Designing an antibody against Holliday junction resolvase

The target is Holliday junction resolvase from Lacticaseibacillus: MTQYAQRAFTGEPLEGPIDFRLKIYRPIQKAGSKALKAKKVSGEILPTVKPDLDNVYKAVSDALTGIVYVDDNQVTDLLVIKRYSDNPRVEVEIKGLE

The starting antibody Fv, with heavy (HC) and light (LC) chains each numbered sequentially, is: VH: QVQLVQSGAEVKKPGSSVKVSCKASGGSFLLSQFSWVRQAPGQGLEWMGWISRILDYENYAQKFQGRVIITADESSNTAYMELNSLKSEDTAVYYCAKSPLPIYVHGKDNDPGAGDIWGQGTMVTVSS VL: DIVLTQTPLSLPVSLGDQASISCRSSQSLLYDDGYTSLHWYLQKPGQSPKLLIYKASNRLSGVPDRFSGSGSGTDFTLKISRVEAEDLGVYFCSQDYNYTSYTFGAGTKLELK

A model of the two together, with the target as the first chain:
């Protein structure tokens, strides 16, 4: 259970089916030209390096269980993407499908 | 309660190495970023590097590149910092700090900030 | 590296005074989405640093409202409206904008006259 989820979500956990969208923004490597780094920021170049999407999804979905939803088996629709960013972060969008 | 407990003080000779541990209790280890910061006596704070388990990424300050290795062991909830080729100028208190990674949840403005937790510090003295 | 320049380095005060501490960055710390990667810490004698203000102006839970942060881009200010004895120590600004190196200002020692 993460401090961010507890601080951000104060409502009752969702109990119905959910659409789970996970966007992973990983750091841009130190090496490379300004032009190469700009292509990574714009999304023209996509990361084919760690982290693995399934590992991040498992960690995040476990941490949100009991806070945003009751059980991760409620996830019926899942999108997981990975991008470079100069602001590394994990974005989760969860929406009830009822 | 979330706490970071660091290993005890060490006295080292020049040219040797030191490995400081930082054990986390409470909170999510996987969704945390761990940083190492040092403070020489009477001086300011200096970042050495950080590791993120969930992003599978570590990065080092240029000053320490090639001398520092930062690792994390999920099974023991422990982060480590190893500094090689010690010099007398490496005498300092070494801190670990844990901060949560930003996670944005739909319908909420999740502002993760730098709500971090610091260990108690580990004094490393390098003298001949 | 991003250099953070704090002024003053020493700030003698009487209890009850207003205190103001400046931090200037060698480059903008503002992301396109409005995130500002500047933070303020207090280190009391014999203790590890503690976060007070994150993202330039947001007080961490439990920090008294006499602390306020302001500024954007390159120029930032921490203010204490009425200094109390527990506020004495060294204040550091920090930035986490550059993913390859995080930096701190040199510190401002808030001390009694």
């Amino acid at each position: 259970m993460t401090q961010y989820a507890q601080r951000a979500f104060t409502g009752e956990p969702l109990e119905g089916p959910i659409d789970f969208r996970l966007k992973i923004y990983r750091p841009i490597q130190k090496a490379g030209s300004k032009a190469l780094k700009a292509k990574k920021v714009s999304g023209e170049i996509l990361p084919t390096v760690k982290p693995d999407l399934d590992n991040v999804y498992k960690a995040v979905s476990d941490a949100l269980t009991g806070i945003v939803y009751v059980d991760d088996n409620q996830v019926t629709d899942l999108l997981v993407i990975k991008r470079y960013s100069d602001n590394p972060r994990v974005e989760v969008e969860i929406k009830g499908l009822e | 309660q979330v706490q970071l407990v660091q290993s005890g003080a060490e006295v080292k000779k020049p040219g040797s190495s030191v490995k400081v541990s930082c054990k986390a209790s409470g909170g999510s280890f996987l969704l945390s970023q761990f940083s190492w910061v040092r403070q020489a006596p009477g001086q300011g704070l200096e970042w050495m590097g950080w590791i993120s388990r969930i992003l599978d990424y570590e990065n080092y300050a240029q000053k320490f590149q090639g001398r520092v290795i930062i690792t994390a062991d999920e099974s023991s909830n422990t982060a480590y910092m190893e500094l090689n080729s010690l010099k007398s100028e490496d005498t300092a208190v070494y801190y670990c700090a844990k901060s949560p990674l930003p996670i944005y949840v739909h319908g909420k403005d999740n502002d993760p900030g730098a709500g971090d937790i610091w260990g108690q510090g580990t004094m490393v003295t390098v003298s001949s | 590296d991003i250099v953070l320049t704090q002024t003053p380095l020493s700030l003698p005060v009487s209890l009850g005074d207003q205190a103001s501490i400046s931090c200037r960055s060698s480059q903008s710390l503002l992301y396109d989405d409005g995130y500002t990667s500047l933070h303020w810490y207090l280190q009391k004698p014999g203790q590890s640093p503690k976060l007070l203000i994150y993202k330039a102006s947001n007080r961490l839970s439990g920090v008294p409202d006499r602390f306020s942060g302001s500024g954007s881009g390159t120029d930032f200010t921490l203010k204490i409206s009425r200094v109390e004895a527990e506020d004495l120590g060294v204040y550091f600004c920090s930035q986490d904008y550059n993913y390859t190196s995080y930096t701190f200002g040199a510190g401002t020692k808030l001390e009694l006259k």

Every structure and change in binding here is predicted, not measured.

What happens to binding when the antibody carries HC Y57→N + V105→L + K108→W?

Result: Binding probably deteriorates, so the starting design remains the parent, the best design so far. HC Y57 originally rests against target P27, and HC K108 against target A8. The mutant cannot be placed reliably, leaving the cause unclear.

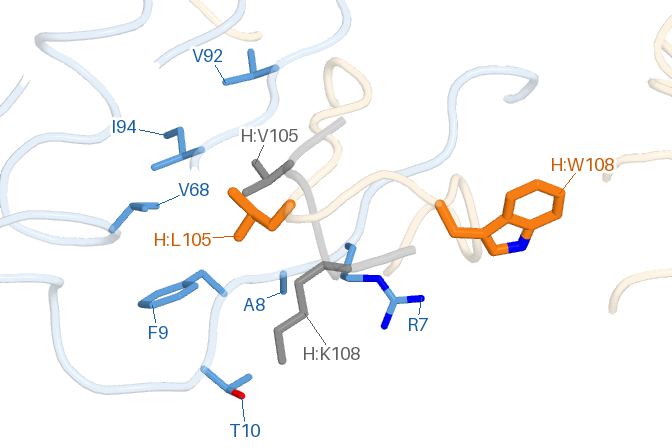
HC V105→L + K108→W near target A8, F9 and V92, with old side chains gray, new ones orange and target residues blue. Each close-up shows one of several predicted models, with close polar atoms joined by dashes; only those that persist from model to model count as bonds in the text.

Does HC L31→N + L55→R + P112→G retain less predicted affinity than the parent?

Result: Yes, far less, and no dependable pose emerges. HC L55 lies against target P27, while HC L31 grazes target A59 and V60, so polar replacements may suit these nonpolar surfaces poorly.

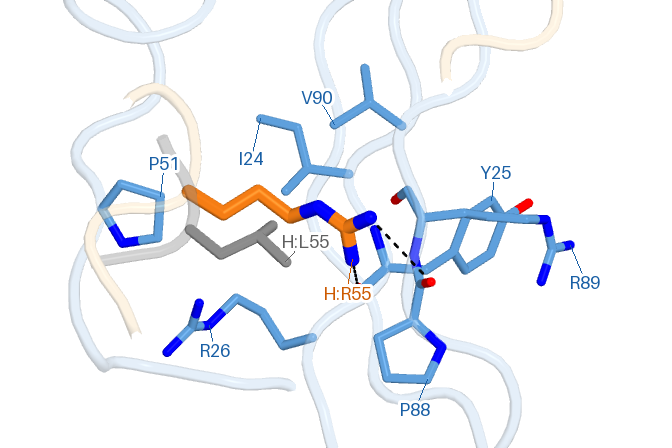
HC L55→R near target Y25, R26 and P51.

Does binding rise after HC Y104→D + V105→P + N110→Y?

Result: No, it is predicted to fall, and the pose is uncertain. In CDR-H3, the parent's Y104 forms backbone hydrogen bonds with target V90 and V92. An adjacent proline could distort this strand-like pairing.

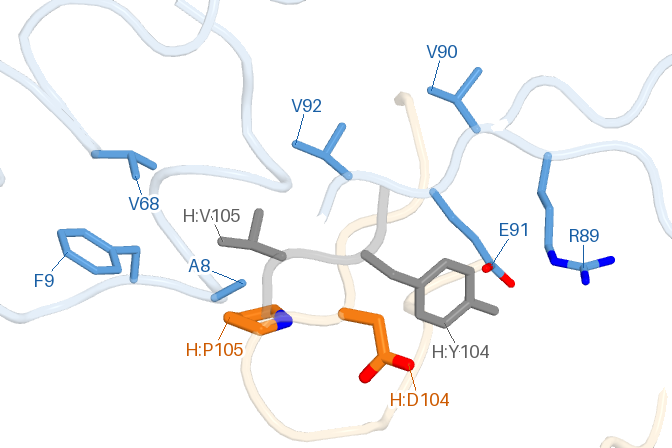
HC Y104→D + V105→P, overlaid on the parent's pose, near target V90, E91 and V92.

How does binding respond to HC L101→P + P102→L + P112→V?

Result: It probably stays level, and the parent stands. In a shifted pose, HC V112 hydrogen-bonds with target Q6 and R7, while HC 102 loses its backbone bond to target V90. Gains and losses may cancel.

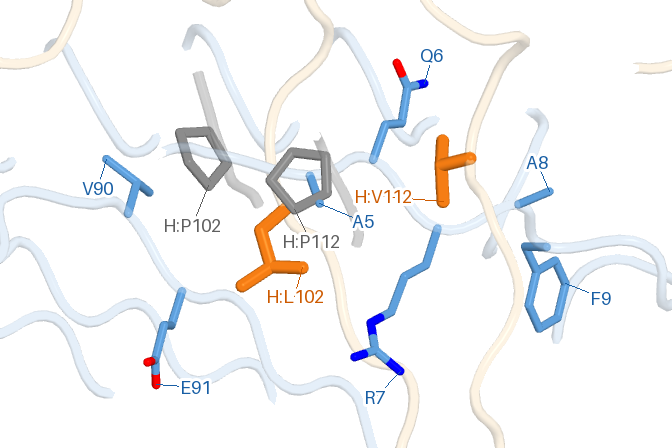
HC P102→L + P112→V near target Q6, R7 and V90.

Does HC L55→F + H106→N + LC L60→Y retain less affinity than the parent?

Result: No, it is predicted to hold more and becomes the parent. The pose shifts, and CDR-H2's F55 covers target Y25, R26 and P51 as well as P27, plausibly because a ring offers more surface. HC N106 keeps the bond to target V92 and adds one to the backbone of I94, while LC Y60 only brushes the target. No single mutation can be credited.

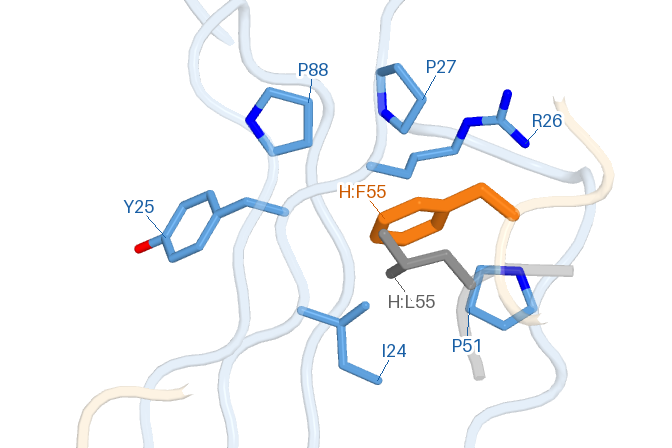
HC L55→F near target Y25, R26, P27 and P51.

Does binding rise after HC N110→R?

Result: No, predicted binding stays flat, and the mutation is dropped. Arginine gives up asparagine's packing against target Y4 and R7, but LC Y54 now engages that R7, perhaps compensating.

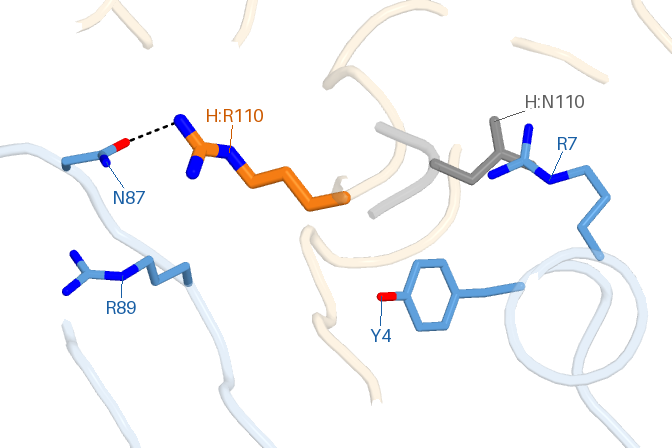
HC N110→R near target Y4, R7 and N87.

What happens to binding with HC P100→V + N106→F + P112→Y?

Result: It probably stays level, leaving the parent in place. Both prolines' contacts with target Y4 vanish, yet HC F106 pairs with the backbone of target V92 and I94. Such bonds need no polar side chain.

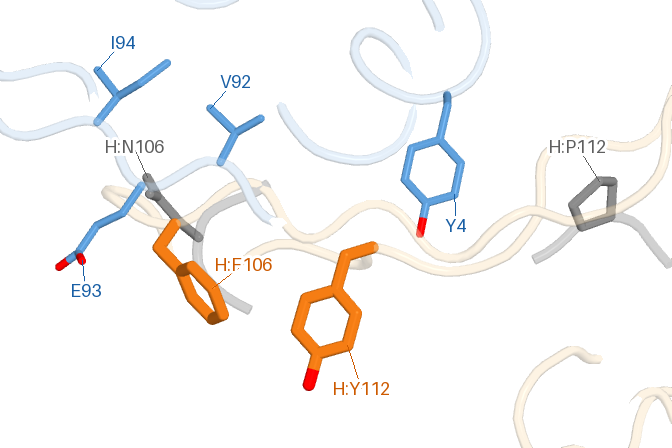
HC N106→F + P112→Y near target Y4, V92 and I94.

Does HC I54→E + F55→L + N106→V retain less predicted affinity than the parent?

Result: Yes, much less, with no trustworthy pose. HC I54 normally sits against target P51 and V56, where burying a charge would likely be costly. Losing the HC F55 ring may add to the damage.

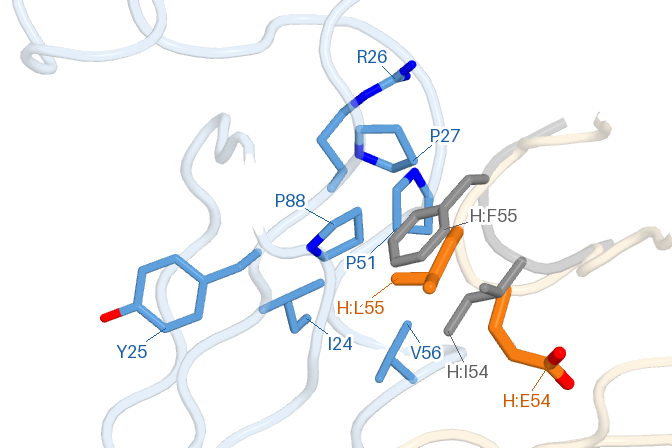
HC I54→E + F55→L near target P27, P51 and V56.

Does binding rise after HC L31→I + E58→L + I103→D?

Result: No, it is expected to fall. HC 31 loses target V60, and HC 58 loses its light touch on target K30. HC 103 trades nonpolar packing against target M1 and V90 for contact with R89 and hydrogen bonds to V90, possibly a poor exchange.

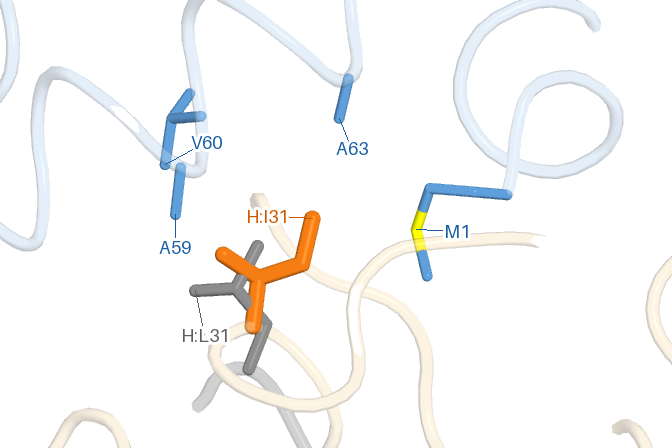
HC L31→I near target M1, A59 and V60.

How does binding respond to HC F55→P + Y57→D + P102→L?

Result: It probably deteriorates. Without their rings, HC 55 keeps only target R26 and HC 57 merely skims target R26 and P27. CDR-H3 also slips along the target strand, with HC 102 pairing to target V92 instead of V90. Either change could contribute.

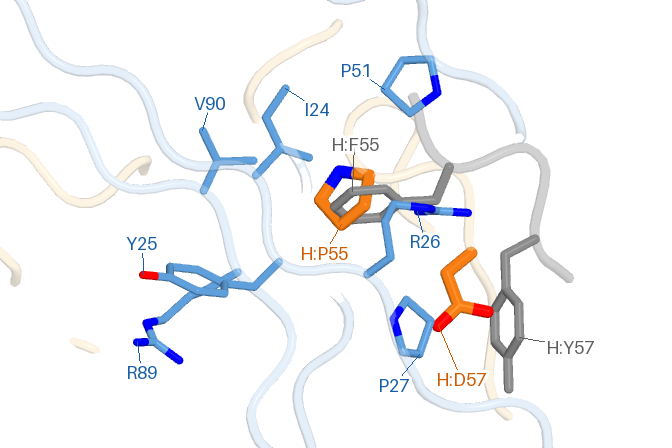
HC F55→P + Y57→D near target Y25, R26 and P27.

Does HC P102→F retain less predicted affinity than the parent?

Result: No, about the same, and proline stays. Both residues touch target R89 and bond to the backbone of V90, suggesting that the main chain matters most here.

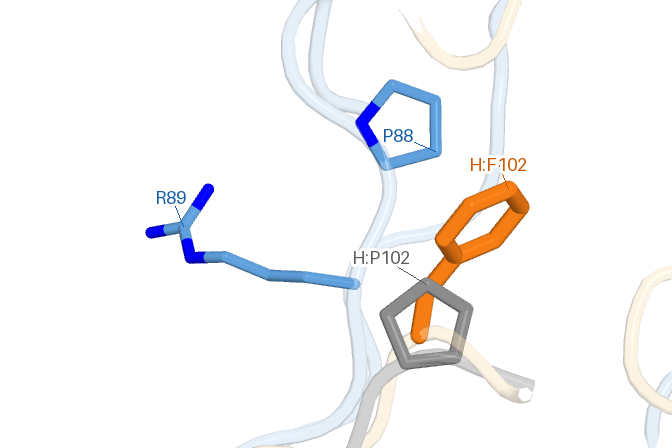
HC P102→F near target P88 and R89.

Does binding rise after HC Y57→T + LC Y60→F + Y99→R?

Result: No, computed binding stays flat, so the parent remains. HC T57 preserves the contact with target P27. LC F60 gains target Y4 while LC 99 loses target P88, possibly an even trade.

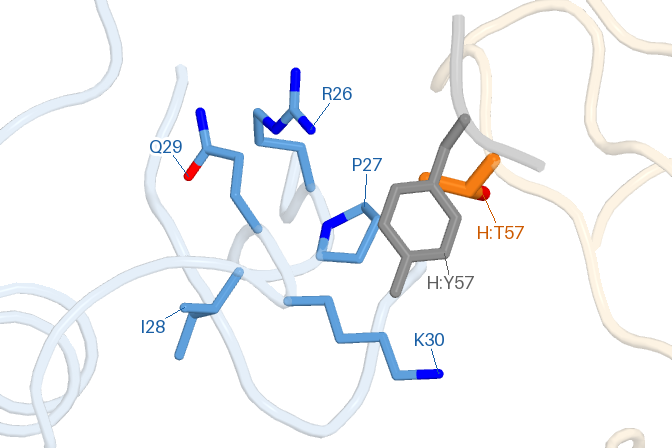
HC Y57→T near target P27 and K30.

What happens to binding with HC L101→P alone?

Result: It probably improves, and this mutant becomes the parent. Direct contacts do not explain why, since proline gives up leucine's packing against target V90. It may instead stiffen CDR-H3 in a useful shape, a benefit perhaps masked earlier by its companion mutations. Elsewhere, HC F55 exchanges target P51 for P88 and R89.

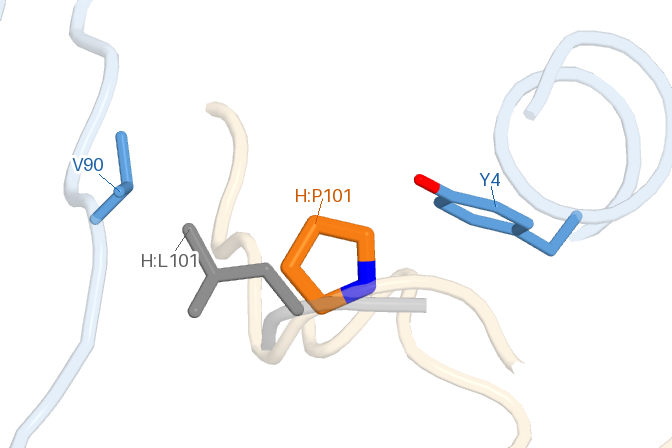
HC L101→P near target Y4 and V90.

Does HC N106→Y + N110→Y + P112→S retain less predicted affinity than the parent?

Result: Yes, it retains less. HC 106 gains contact with target E93 but loses its bond to I94. HC 110 and 112 largely release the target helix around Y4, which may also count against this mutant.

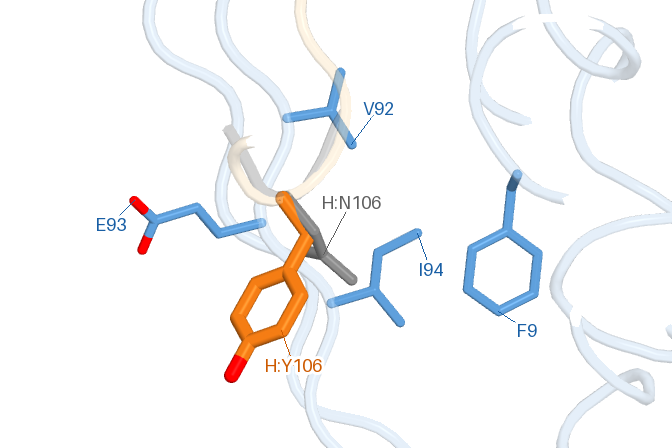
HC N106→Y near target V92, E93 and I94.

Does binding rise after HC P100→D + N110→I + LC Y31→K?

Result: Yes, it is predicted to rise, and all three mutations carry forward. HC D100 leaves target Y4 to hydrogen-bond with the backbone of M1. HC I110 keeps target Y4 and A5 and adds M1, a plausible hydrophobic match. LC K31 only grazes target N87. Their separate contributions are unknown.

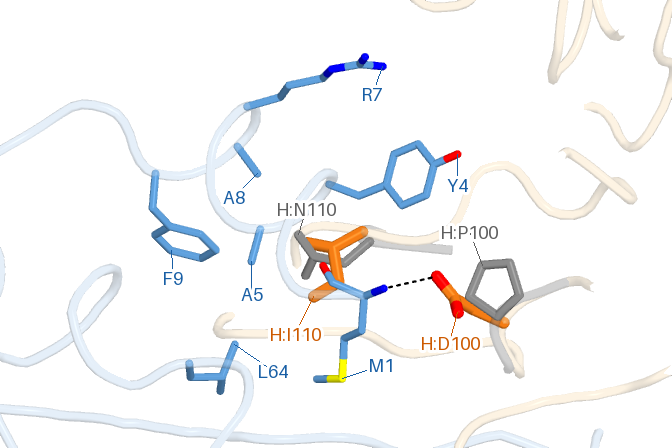
HC P100→D + N110→I near target M1, Y4 and A5.

How does binding respond to HC K108→L?

Result: It probably stays level, and lysine is kept. Leucine still leans on target F9 but loses the hydrogen bond to the backbone of A8, so that bond seems dispensable.

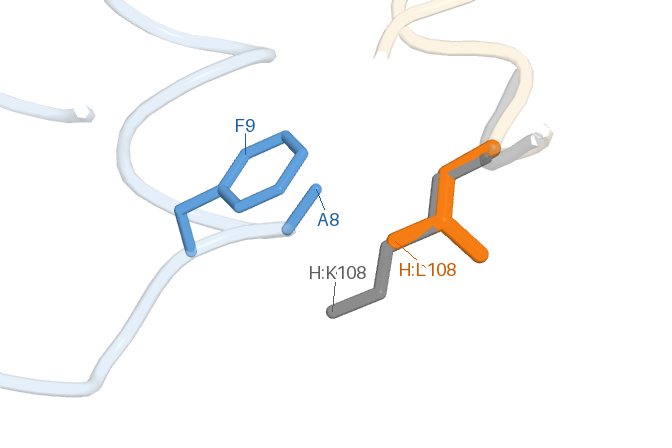
HC K108→L near target A8 and F9.

Does HC L31→W + Y104→V + V105→D retain less predicted affinity than the parent?

Result: Yes, far less. HC V104 preserves the backbone pairing, and the bulky HC W31 swaps target A59 for M1 and V90. HC D105 abandons valine's contacts with target F9, L64 and V92. A charge facing this hydrophobic cluster is a likely culprit, though it is not tested alone.

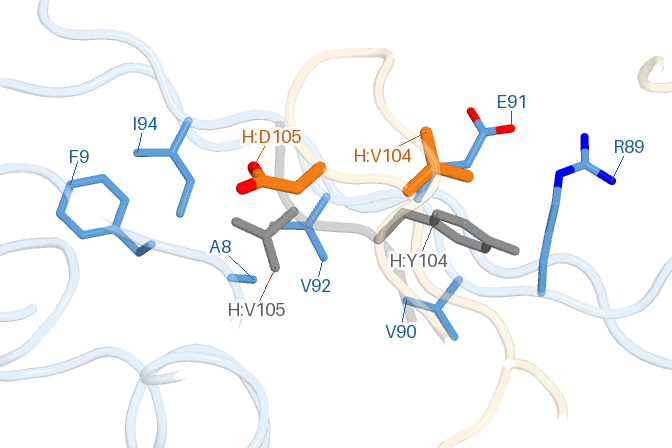
HC Y104→V + V105→D near target F9, V90 and V92.

Does binding rise after HC D111→T + G115→L + LC S37→M?

Result: Yes, modelled binding rises, making this the parent. None of these CDR-H3 and CDR-L1 positions touches the target steadily, before or after, and HC D100 loses target M1. The contacts leave the gain unexplained, though loop shape may play a part.

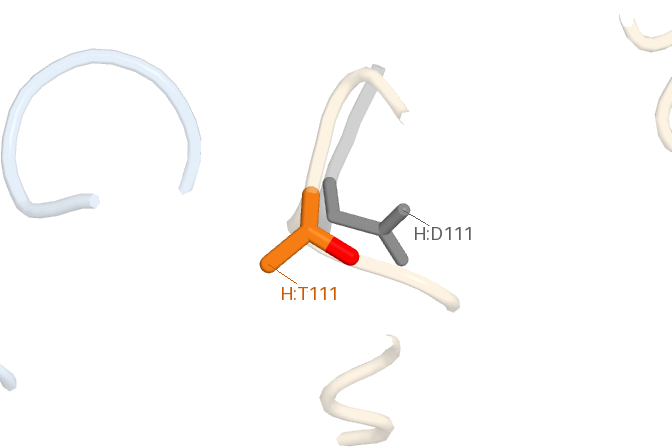
HC D111→T, with no target residue close enough to draw.

This mutant is the best design overall, predicted to bind far better than the start. It carries HC L55→F + P100→D + L101→P + H106→N + N110→I + D111→T + G115→L and LC Y31→K + S37→M + L60→Y.

Its sequence is: VH: QVQLVQSGAEVKKPGSSVKVSCKASGGSFLLSQFSWVRQAPGQGLEWMGWISRIFDYENYAQKFQGRVIITADESSNTAYMELNSLKSEDTAVYYCAKSDPPIYVNGKDITPGALDIWGQGTMVTVSS VL: DIVLTQTPLSLPVSLGDQASISCRSSQSLLKDDGYTMLHWYLQKPGQSPKLLIYKASNRYSGVPDRFSGSGSGTDFTLKISRVEAEDLGVYFCSQDYNYTSYTFGAGTKLELK

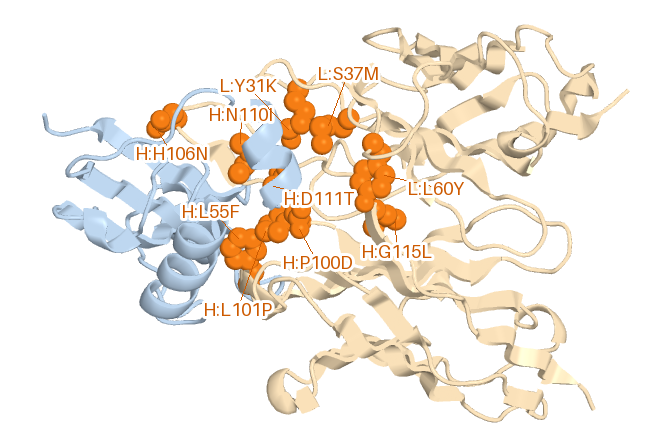
The final complex, with the target pale blue, the antibody pale orange and side chains that differ from the start as orange spheres.

What does this target want from a binder?

The predictions favor a CDR-H3 whose backbone at HC 102, 104 and 106 pairs with the target strand from V90 to I94. Side chains can vary at HC 102 and apparently 106, while proline at HC 101 seems to help indirectly. Hydrophobic residues at HC 103, 105 and 110 cover target M1, F9, L64, V90 and V92.

The favored designs also place an aromatic ring at HC 55 against target Y25, R26 and P27, and aliphatic side chains at HC 30, 31 and 54 along the target helix bearing V56, A59 and V60. The predictions discourage charges at HC 54, 55, 103 and 105, and proline at HC 55 or 105, although each warning comes from mutants with several changes.